# Fitting a nanobody to a bacterial RelE/ParE toxin

A glutamate juts from a helix of the target, a bacterial type II toxin-antitoxin system toxin of the RelE/ParE family, and all three binding loops (CDRs) of the starting nanobody gather around it. Every structure and every change in binding described here is a computer prediction, with no laboratory measurement behind it.

Target sequence: MNERTIKIVLSDDAKNFIKIQPLKAQQKIVYNIKKVEGGVMDKELFKKLDDTDIWELRTLFNGICYRLLSFWDNDEGALVIVTHGIIKKTQKTPSKEIAKAEAIRTEYFNDKKEQIWQK

Starting nanobody: EVQLVESGGGLVEAGGSLRLSCVASGLTDSIAAMAWFRQVPGQEREFVSHILWYVPGTYYADSVKGRFTISRDNAKNAMYLQMNELKPDDTAVYYCAARTKPGGSFSDPSGYDFWGQGTQVTVSS

The predicted pose of the binder on its target:
């Protein structure tokens, strides 16, 4: 990981989600992740979901809309944490999936607070 | 509902090692974090370590830091505690705990919704 402006860290769930996709879809998803790590901020690639702290890494491949839900950790430089992946079957990201990502984000920052206060 | 089952406890000489396992079943999709606590009879449950379930994040009580390692295998819905350089003071019943709602303290037992039955660890001098 050298000379990237953004670092993207995948959860185990996100890694497993990618791994079960067809190989060419995996390649396209990884390619798009690398573009975002290099600073490409196109809304078709990486977009903040309205009224949330959640961002989507977006890949369209063979008519299928892949989404990796994520959030920023600016305390660690330009770090993006990916919580999980979904295949989007509707126009809007399901509220249940957004709530899941928000819960994971809350626990992530709660853990960081505990580590700071207990050190 | 989440059900938790611990295993791996036992008797070991001081300086030895044990590995505890905790297997979760039921509505495991809702787990946000898991932890190990321990209890000596007549005392409150003491925090040992926690692990975040979906993203990186582990933390250890000072008394076990450097000797114990918490880990997880999400595919098996399992959490582990590798305990090395065991001391007689580590003797306790070890409990696996899970929480399904974010918030609250990780080190307070009240922050966890579901508990295992415990597994005894005894460290002889």

The glutamate is the target's Glu107. Residues are numbered sequentially along each chain, without an antibody numbering scheme. Each variant is made from, and compared with, the best design so far, called the parent sequence.

## 1. Val55→Leu and Ser107→Gln

Q: In CDR2, Val55 rests against the target's Ile81, Ile104 and Tyr108, while in CDR3, Ser107 grazes the target's Glu114. What do Val55→Leu and Ser107→Gln do?

A: They are predicted to strengthen binding greatly, and both are carried forward. Leu55 keeps valine's partners and also reaches the target's Ser11 and Phe71. The binder's Gln107 and Ser105 both gain hydrogen bonds to Glu114, although contacts with the target's Asp12 and Asp13 and a hydrogen bond to its Gln118 are lost. A better-filled hydrophobic patch and the new polar links are both plausible causes.

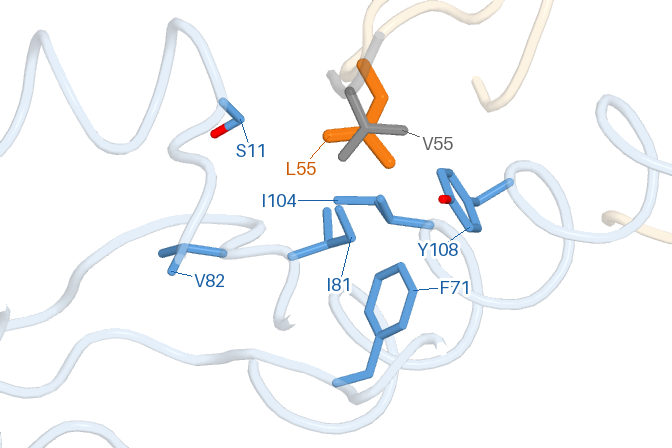
Val55→Leu, with the old side chain gray, the new one orange, and target residues Ser11, Phe71, Ile81, Val82, Ile104 and Tyr108 blue. In every panel, a dashed line is a polar contact in that particular model; the text goes by what most predictions agree on, which may be fewer bonds.

## 2. Tyr54→Asp and Gly57→Ala

Q: CDR2's Tyr54 lies against the target's Lys100 and Ile104, and Gly57 brushes the target's Asp111. How do Tyr54→Asp and Gly57→Ala fare?

A: The variant ranks far worse and is dropped. It has no reliable pose from which to read contacts. Aspartate may be a poor cover for hydrophobic Ile104, or alanine may restrict a bend that glycine allows.

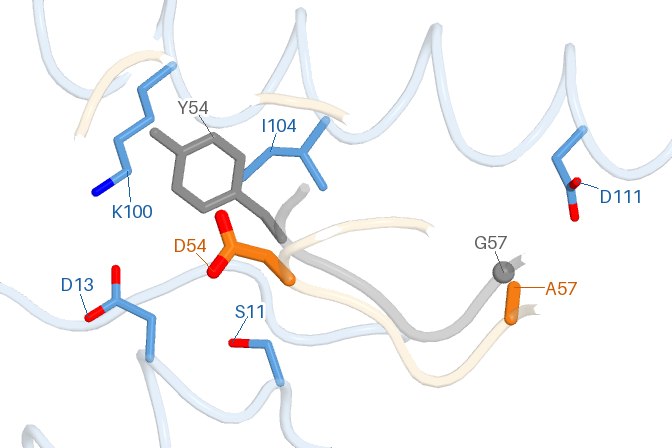
Tyr54→Asp and Gly57→Ala with target residues Ser11, Asp13, Lys100, Ile104 and Asp111.

## 3. Ala33→Asn and Thr58→Gln

Q: Ala33 in CDR1 just reaches the target's Glu107, and Thr58 in CDR2 makes a backbone hydrogen bond to the target's Gln115. What follows from Ala33→Asn and Thr58→Gln?

A: Computed binding goes down, so the parent sequence stays. Both positions keep their contacts. Elsewhere, the binder's Gly104 gains a backbone hydrogen bond to the target's Asn110, and Tyr54 leaves the target's Lys100. These shifts do not clearly explain the decline.

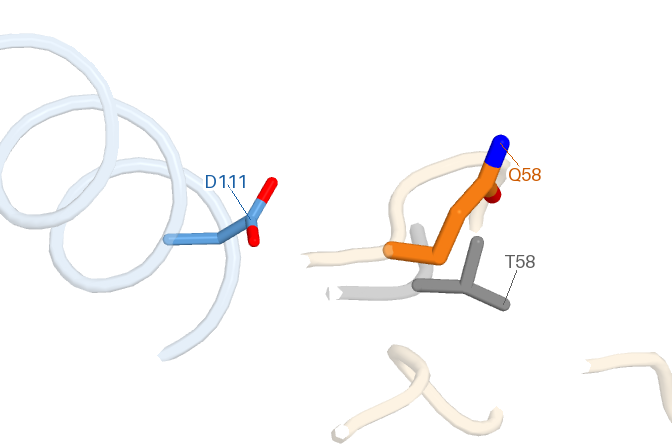
Thr58→Gln with the target's Asp111.

## 4. Tyr59→Ser and Ser105→Asp

Q: CDR2's Tyr59 lies along the target's Glu114, Gln115 and Gln118, and CDR3's Ser105 hydrogen-bonds to that same glutamate. What happens with Tyr59→Ser and Ser105→Asp?

A: The pair comes out far behind in the prediction, with no dependable pose, and is set aside. Serine gives up the ring's broad surface, and aspartate would put a negative charge beside Glu114. Either could be responsible.

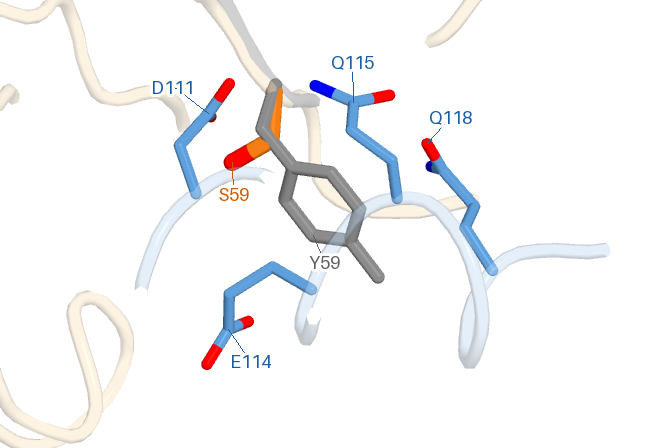
Tyr59→Ser overlaid on the parent's pose, with target residues Asp111, Glu114, Gln115 and Gln118.

## 5. Ala32→Tyr and Pro102→Val

Q: Ala32 in CDR1 touches the target's Glu107, and Pro102 in CDR3 sits on the target's Ala103, Thr106 and Glu107. How do Ala32→Tyr and Pro102→Val compare?

A: They are predicted to improve binding, and both join the parent sequence. Tyr32 spans the target's Ala103, Ile104 and Glu107, while Val102 keeps proline's partners. The binder's Tyr59 regains its hydrogen bond to Gln118, and Ser105 loses its bond to Glu114. The larger ring probably helps by covering nonpolar helix surface, though valine may contribute too.

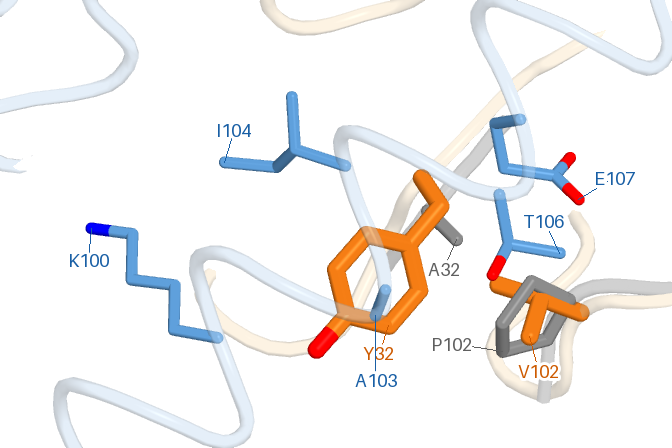
Ala32→Tyr and Pro102→Val with target residues Lys100, Ala103, Ile104, Thr106 and Glu107.

## 6. His50→Asn and Phe106→Trp

Q: CDR2's His50 hydrogen-bonds to the target's Asp111, and CDR3's Phe106 nestles among the target's Glu107, Asn110, Asp111 and Glu114. What do His50→Asn and Phe106→Trp bring?

A: Computed binding falls sharply, and neither is kept. The pose becomes uncertain. Asparagine may be too short to reach Asp111, or tryptophan too bulky for the space phenylalanine occupies.

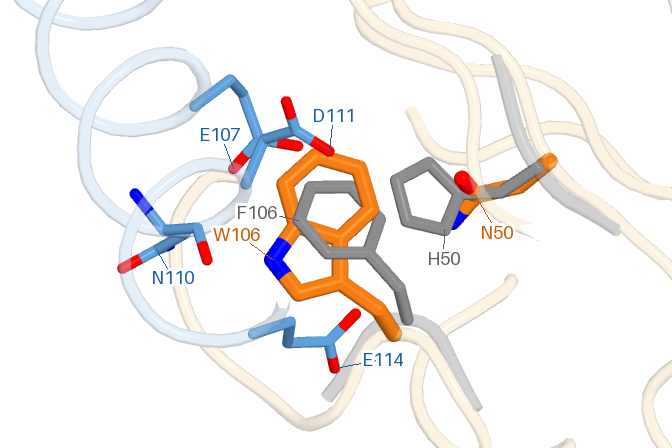
His50→Asn and Phe106→Trp overlaid on the parent's pose, with target residues Glu107, Asn110, Asp111 and Glu114.

## 7. Trp53→Arg

Q: Trp53 in CDR2 has no consistent contact with the target. What is the effect of Trp53→Arg?

A: The variant ranks better and becomes the parent sequence. Arg53 has no steady partner either, so contacts do not explain the gain. A positive charge might suit this acidic site from a distance.

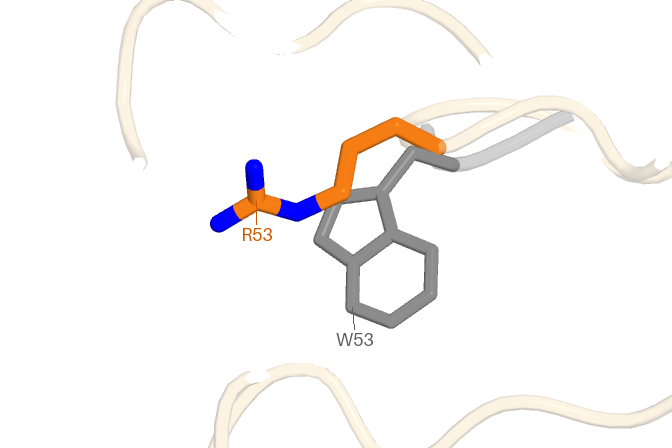
Trp53→Arg, with no target residue near enough to be drawn.

## 8. Leu52→Ile

Q: Leu52 in CDR2 leans on the target's Glu107 and Asp111. How does Leu52→Ile fare?

A: This replacement is predicted to impair binding severely, and leucine stays. No trustworthy pose emerges. The two side chains are equal in size, but isoleucine branches closer to the backbone, which suggests that this position depends on shape as well as hydrophobicity.

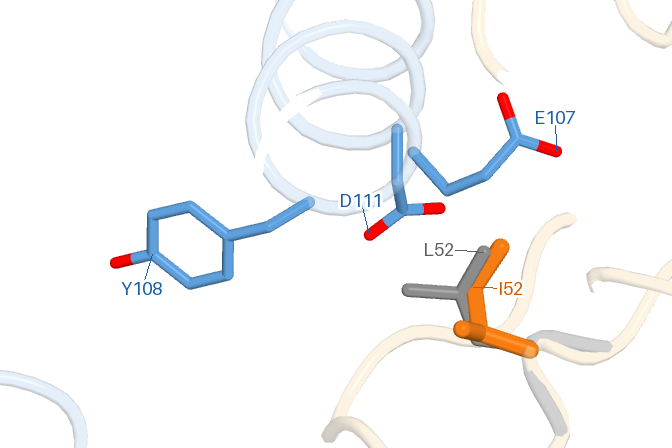
Leu52→Ile overlaid on the parent's pose, with target residues Glu107, Tyr108 and Asp111.

## 9. Thr58→His and Gln107→Tyr

Q: The binder's Thr58 has its backbone bond to the target's Gln115, and the binder's Gln107 now only skims the target's Glu114. What comes of Thr58→His and Gln107→Tyr?

A: The variant ranks far worse and is discarded. His58 keeps the backbone bond, and Tyr107 lies against the target's Glu114 and Gln118. However, the binder's Leu52 loses contact with Glu107, and Tyr59 loses its hydrogen bond to Gln118. One or both new rings may nudge the binder out of position.

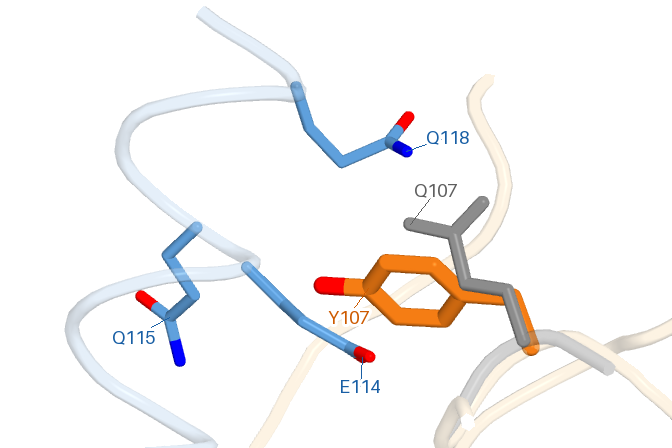
Gln107→Tyr with target residues Glu114, Gln115 and Gln118.

## 10. Leu52→Gln and Thr58→Arg

Q: In CDR2, Leu52 meets the target's Glu107 and Asp111, and Thr58 bonds to the target's Gln115. What about Leu52→Gln with Thr58→Arg?

A: Computed binding drops steeply, the pose is unresolved, and the parent sequence stands. Given variant 8, losing leucine could be enough, although the long arginine may also interfere.

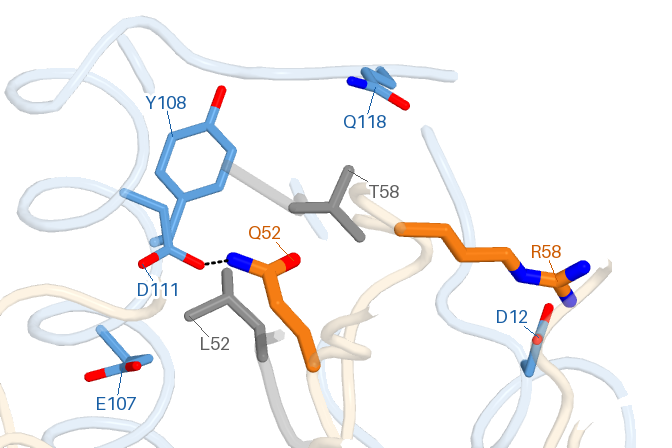
Leu52→Gln and Thr58→Arg with target residues Asp12, Glu107, Tyr108, Asp111 and Gln118.

## 11. Tyr54→Ile

Q: The binder's Tyr54 covers the target's Lys100 and Ile104. What does Tyr54→Ile do?

A: It is predicted to weaken binding and is not kept. Ile54 touches the target's Ser11, Asp13 and Ile104 and forms a backbone-to-backbone hydrogen bond with Asp12. The binder's Arg53 and Arg72 gain salt bridges to Asp13 and Asp12, respectively, and its Asn74 hydrogen-bonds to Asp12. Meanwhile, Leu52 loses the target's Glu107, and Leu55 the target's Phe71. The loop seems to trade central packing for polar contacts at the edge, which are often worth less because water competes for them.

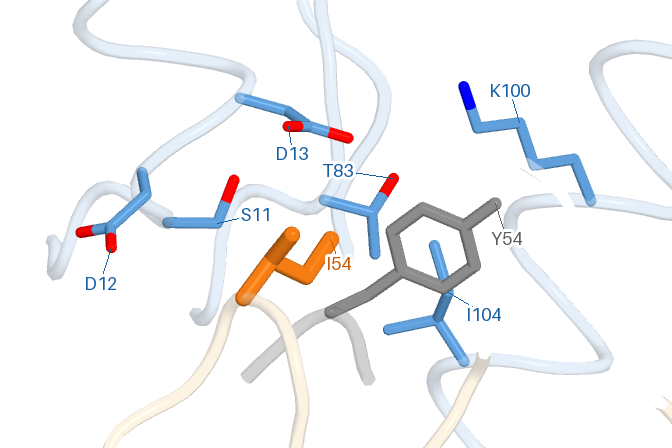
Tyr54→Ile with target residues Ser11, Asp12, Asp13, Thr83, Lys100 and Ile104.

## 12. Tyr54→His and Leu55→Arg

Q: CDR2's Tyr54 contacts the target's Lys100 and Ile104, and neighbouring Leu55 sits among the target's Ser11, Phe71, Ile81, Ile104 and Tyr108. How do Tyr54→His and Leu55→Arg perform?

A: They come out far behind in the prediction and are dropped. The binder finds no convincing placement. Burying arginine's charge in a hydrophobic patch is a likely cost, and losing tyrosine may add to it.

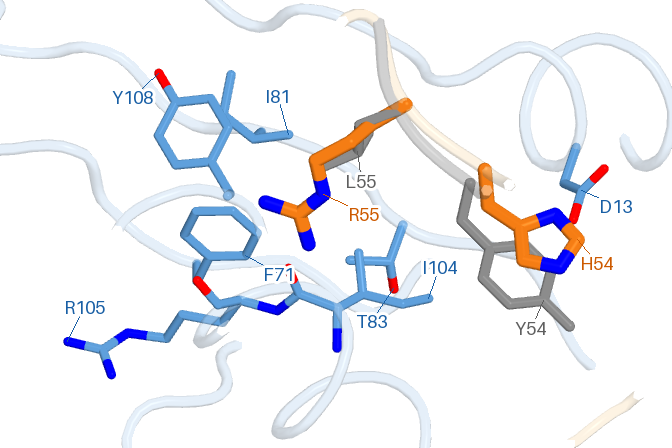
Tyr54→His and Leu55→Arg overlaid on the parent's pose, with target residues including Phe71, Ile81, Ile104 and Tyr108.

## 13. Arg99→Asn and Gly103→Leu

Q: CDR3 holds the target's Glu107 through a salt bridge from Arg99 and a backbone hydrogen bond from Gly103. What results from Arg99→Asn and Gly103→Leu?

A: The pair is predicted to weaken binding greatly, so both original residues stay. The modelled pose is unreliable. Asparagine cannot supply the salt bridge, and leucine may distort the turn that presents the backbone to Glu107.

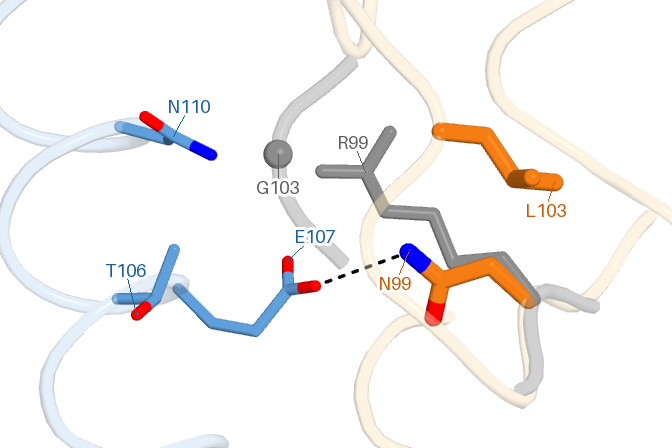
Arg99→Asn and Gly103→Leu with target residues Thr106, Glu107 and Asn110.

## 14. Tyr59→Phe and Gly104→Asn

Q: CDR2's Tyr59 contacts the target's Glu114, Gln115 and Gln118, hydrogen-bonding to the last, while CDR3's Gly104 lightly touches the target's Asn110. Where do Tyr59→Phe and Gly104→Asn land?

A: Computed binding is essentially unchanged, and the parent sequence is retained. Phe59 still lies against Glu114 and Gln118 but loses Gln115 and the hydrogen bond, while Asn104 gains a backbone hydrogen bond to Asn110. The ring may matter more than its hydroxyl, unless the new bond offsets a loss.

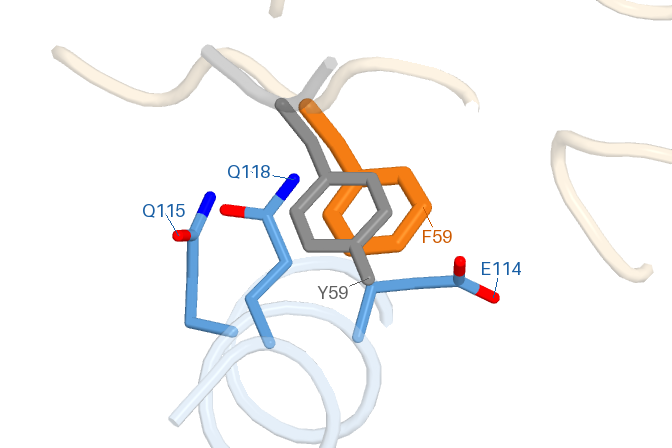
Tyr59→Phe with target residues Glu114, Gln115 and Gln118.

## 15. Thr58→Asn

Q: The binder's Thr58 reaches the target's Gln115 through a backbone hydrogen bond. What does Thr58→Asn do?

A: The variant ranks about level and is not adopted. Asn58 makes the same bond, which does not use the side chain. Threonine thus appears replaceable, though the larger residues tried here were never tested alone.

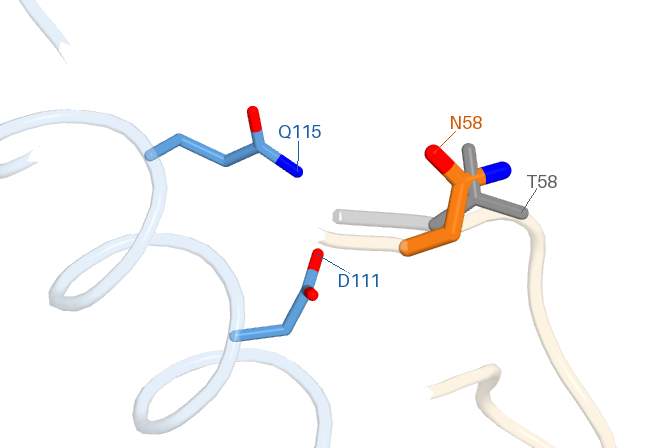
Thr58→Asn with target residues Asp111 and Gln115.

## What this target wants from a binder

The best design is variant 7, carrying Ala32→Tyr, Trp53→Arg, Val55→Leu, Pro102→Val and Ser107→Gln. It ranks far better than the start, and its interface is predicted with confidence.

Final nanobody: EVQLVESGGGLVEAGGSLRLSCVASGLTDSIYAMAWFRQVPGQEREFVSHILRYLPGTYYADSVKGRFTISRDNAKNAMYLQMNELKPDDTAVYYCAARTKVGGSFQDPSGYDFWGQGTQVTVSS

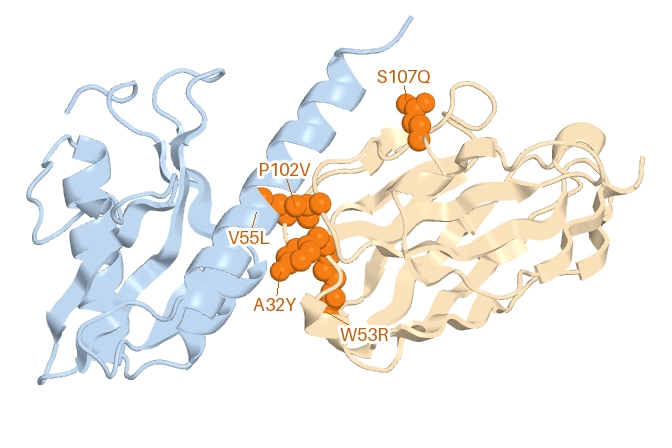
The whole final complex, with the target pale blue, the binder pale orange, and side chains that differ from the start as orange spheres.

The predictions favor covering the target's nonpolar surface around Ile104. That means leucine at binder position 55, reaching the target's Phe71, Ile81 and Tyr108, and tyrosine at binder position 54. The binder's Tyr32 and Val102, favored as a pair, cover the adjoining helix surface.

Along the helix's acidic face, they favor keeping the binder's Arg99 and Gly103 on the target's Glu107, and the binder's His50 on the target's Asp111. Beside these belong the binder's Leu52, Phe106, an aromatic ring at 59 and an uncharged hydrogen-bond donor at 105, although of this group only Leu52 was tested alone. Arginine is preferred to tryptophan at binder position 53, and position 58 accepts threonine or asparagine.

The predictions argue against reshaping the binder's Leu52 or giving up central packing for extra polar contacts at the edge. More tentatively, since the evidence comes from paired replacements, they discourage charge at binder positions 54 and 55, an acid at 105, and added bulk at 58, 103 or 106.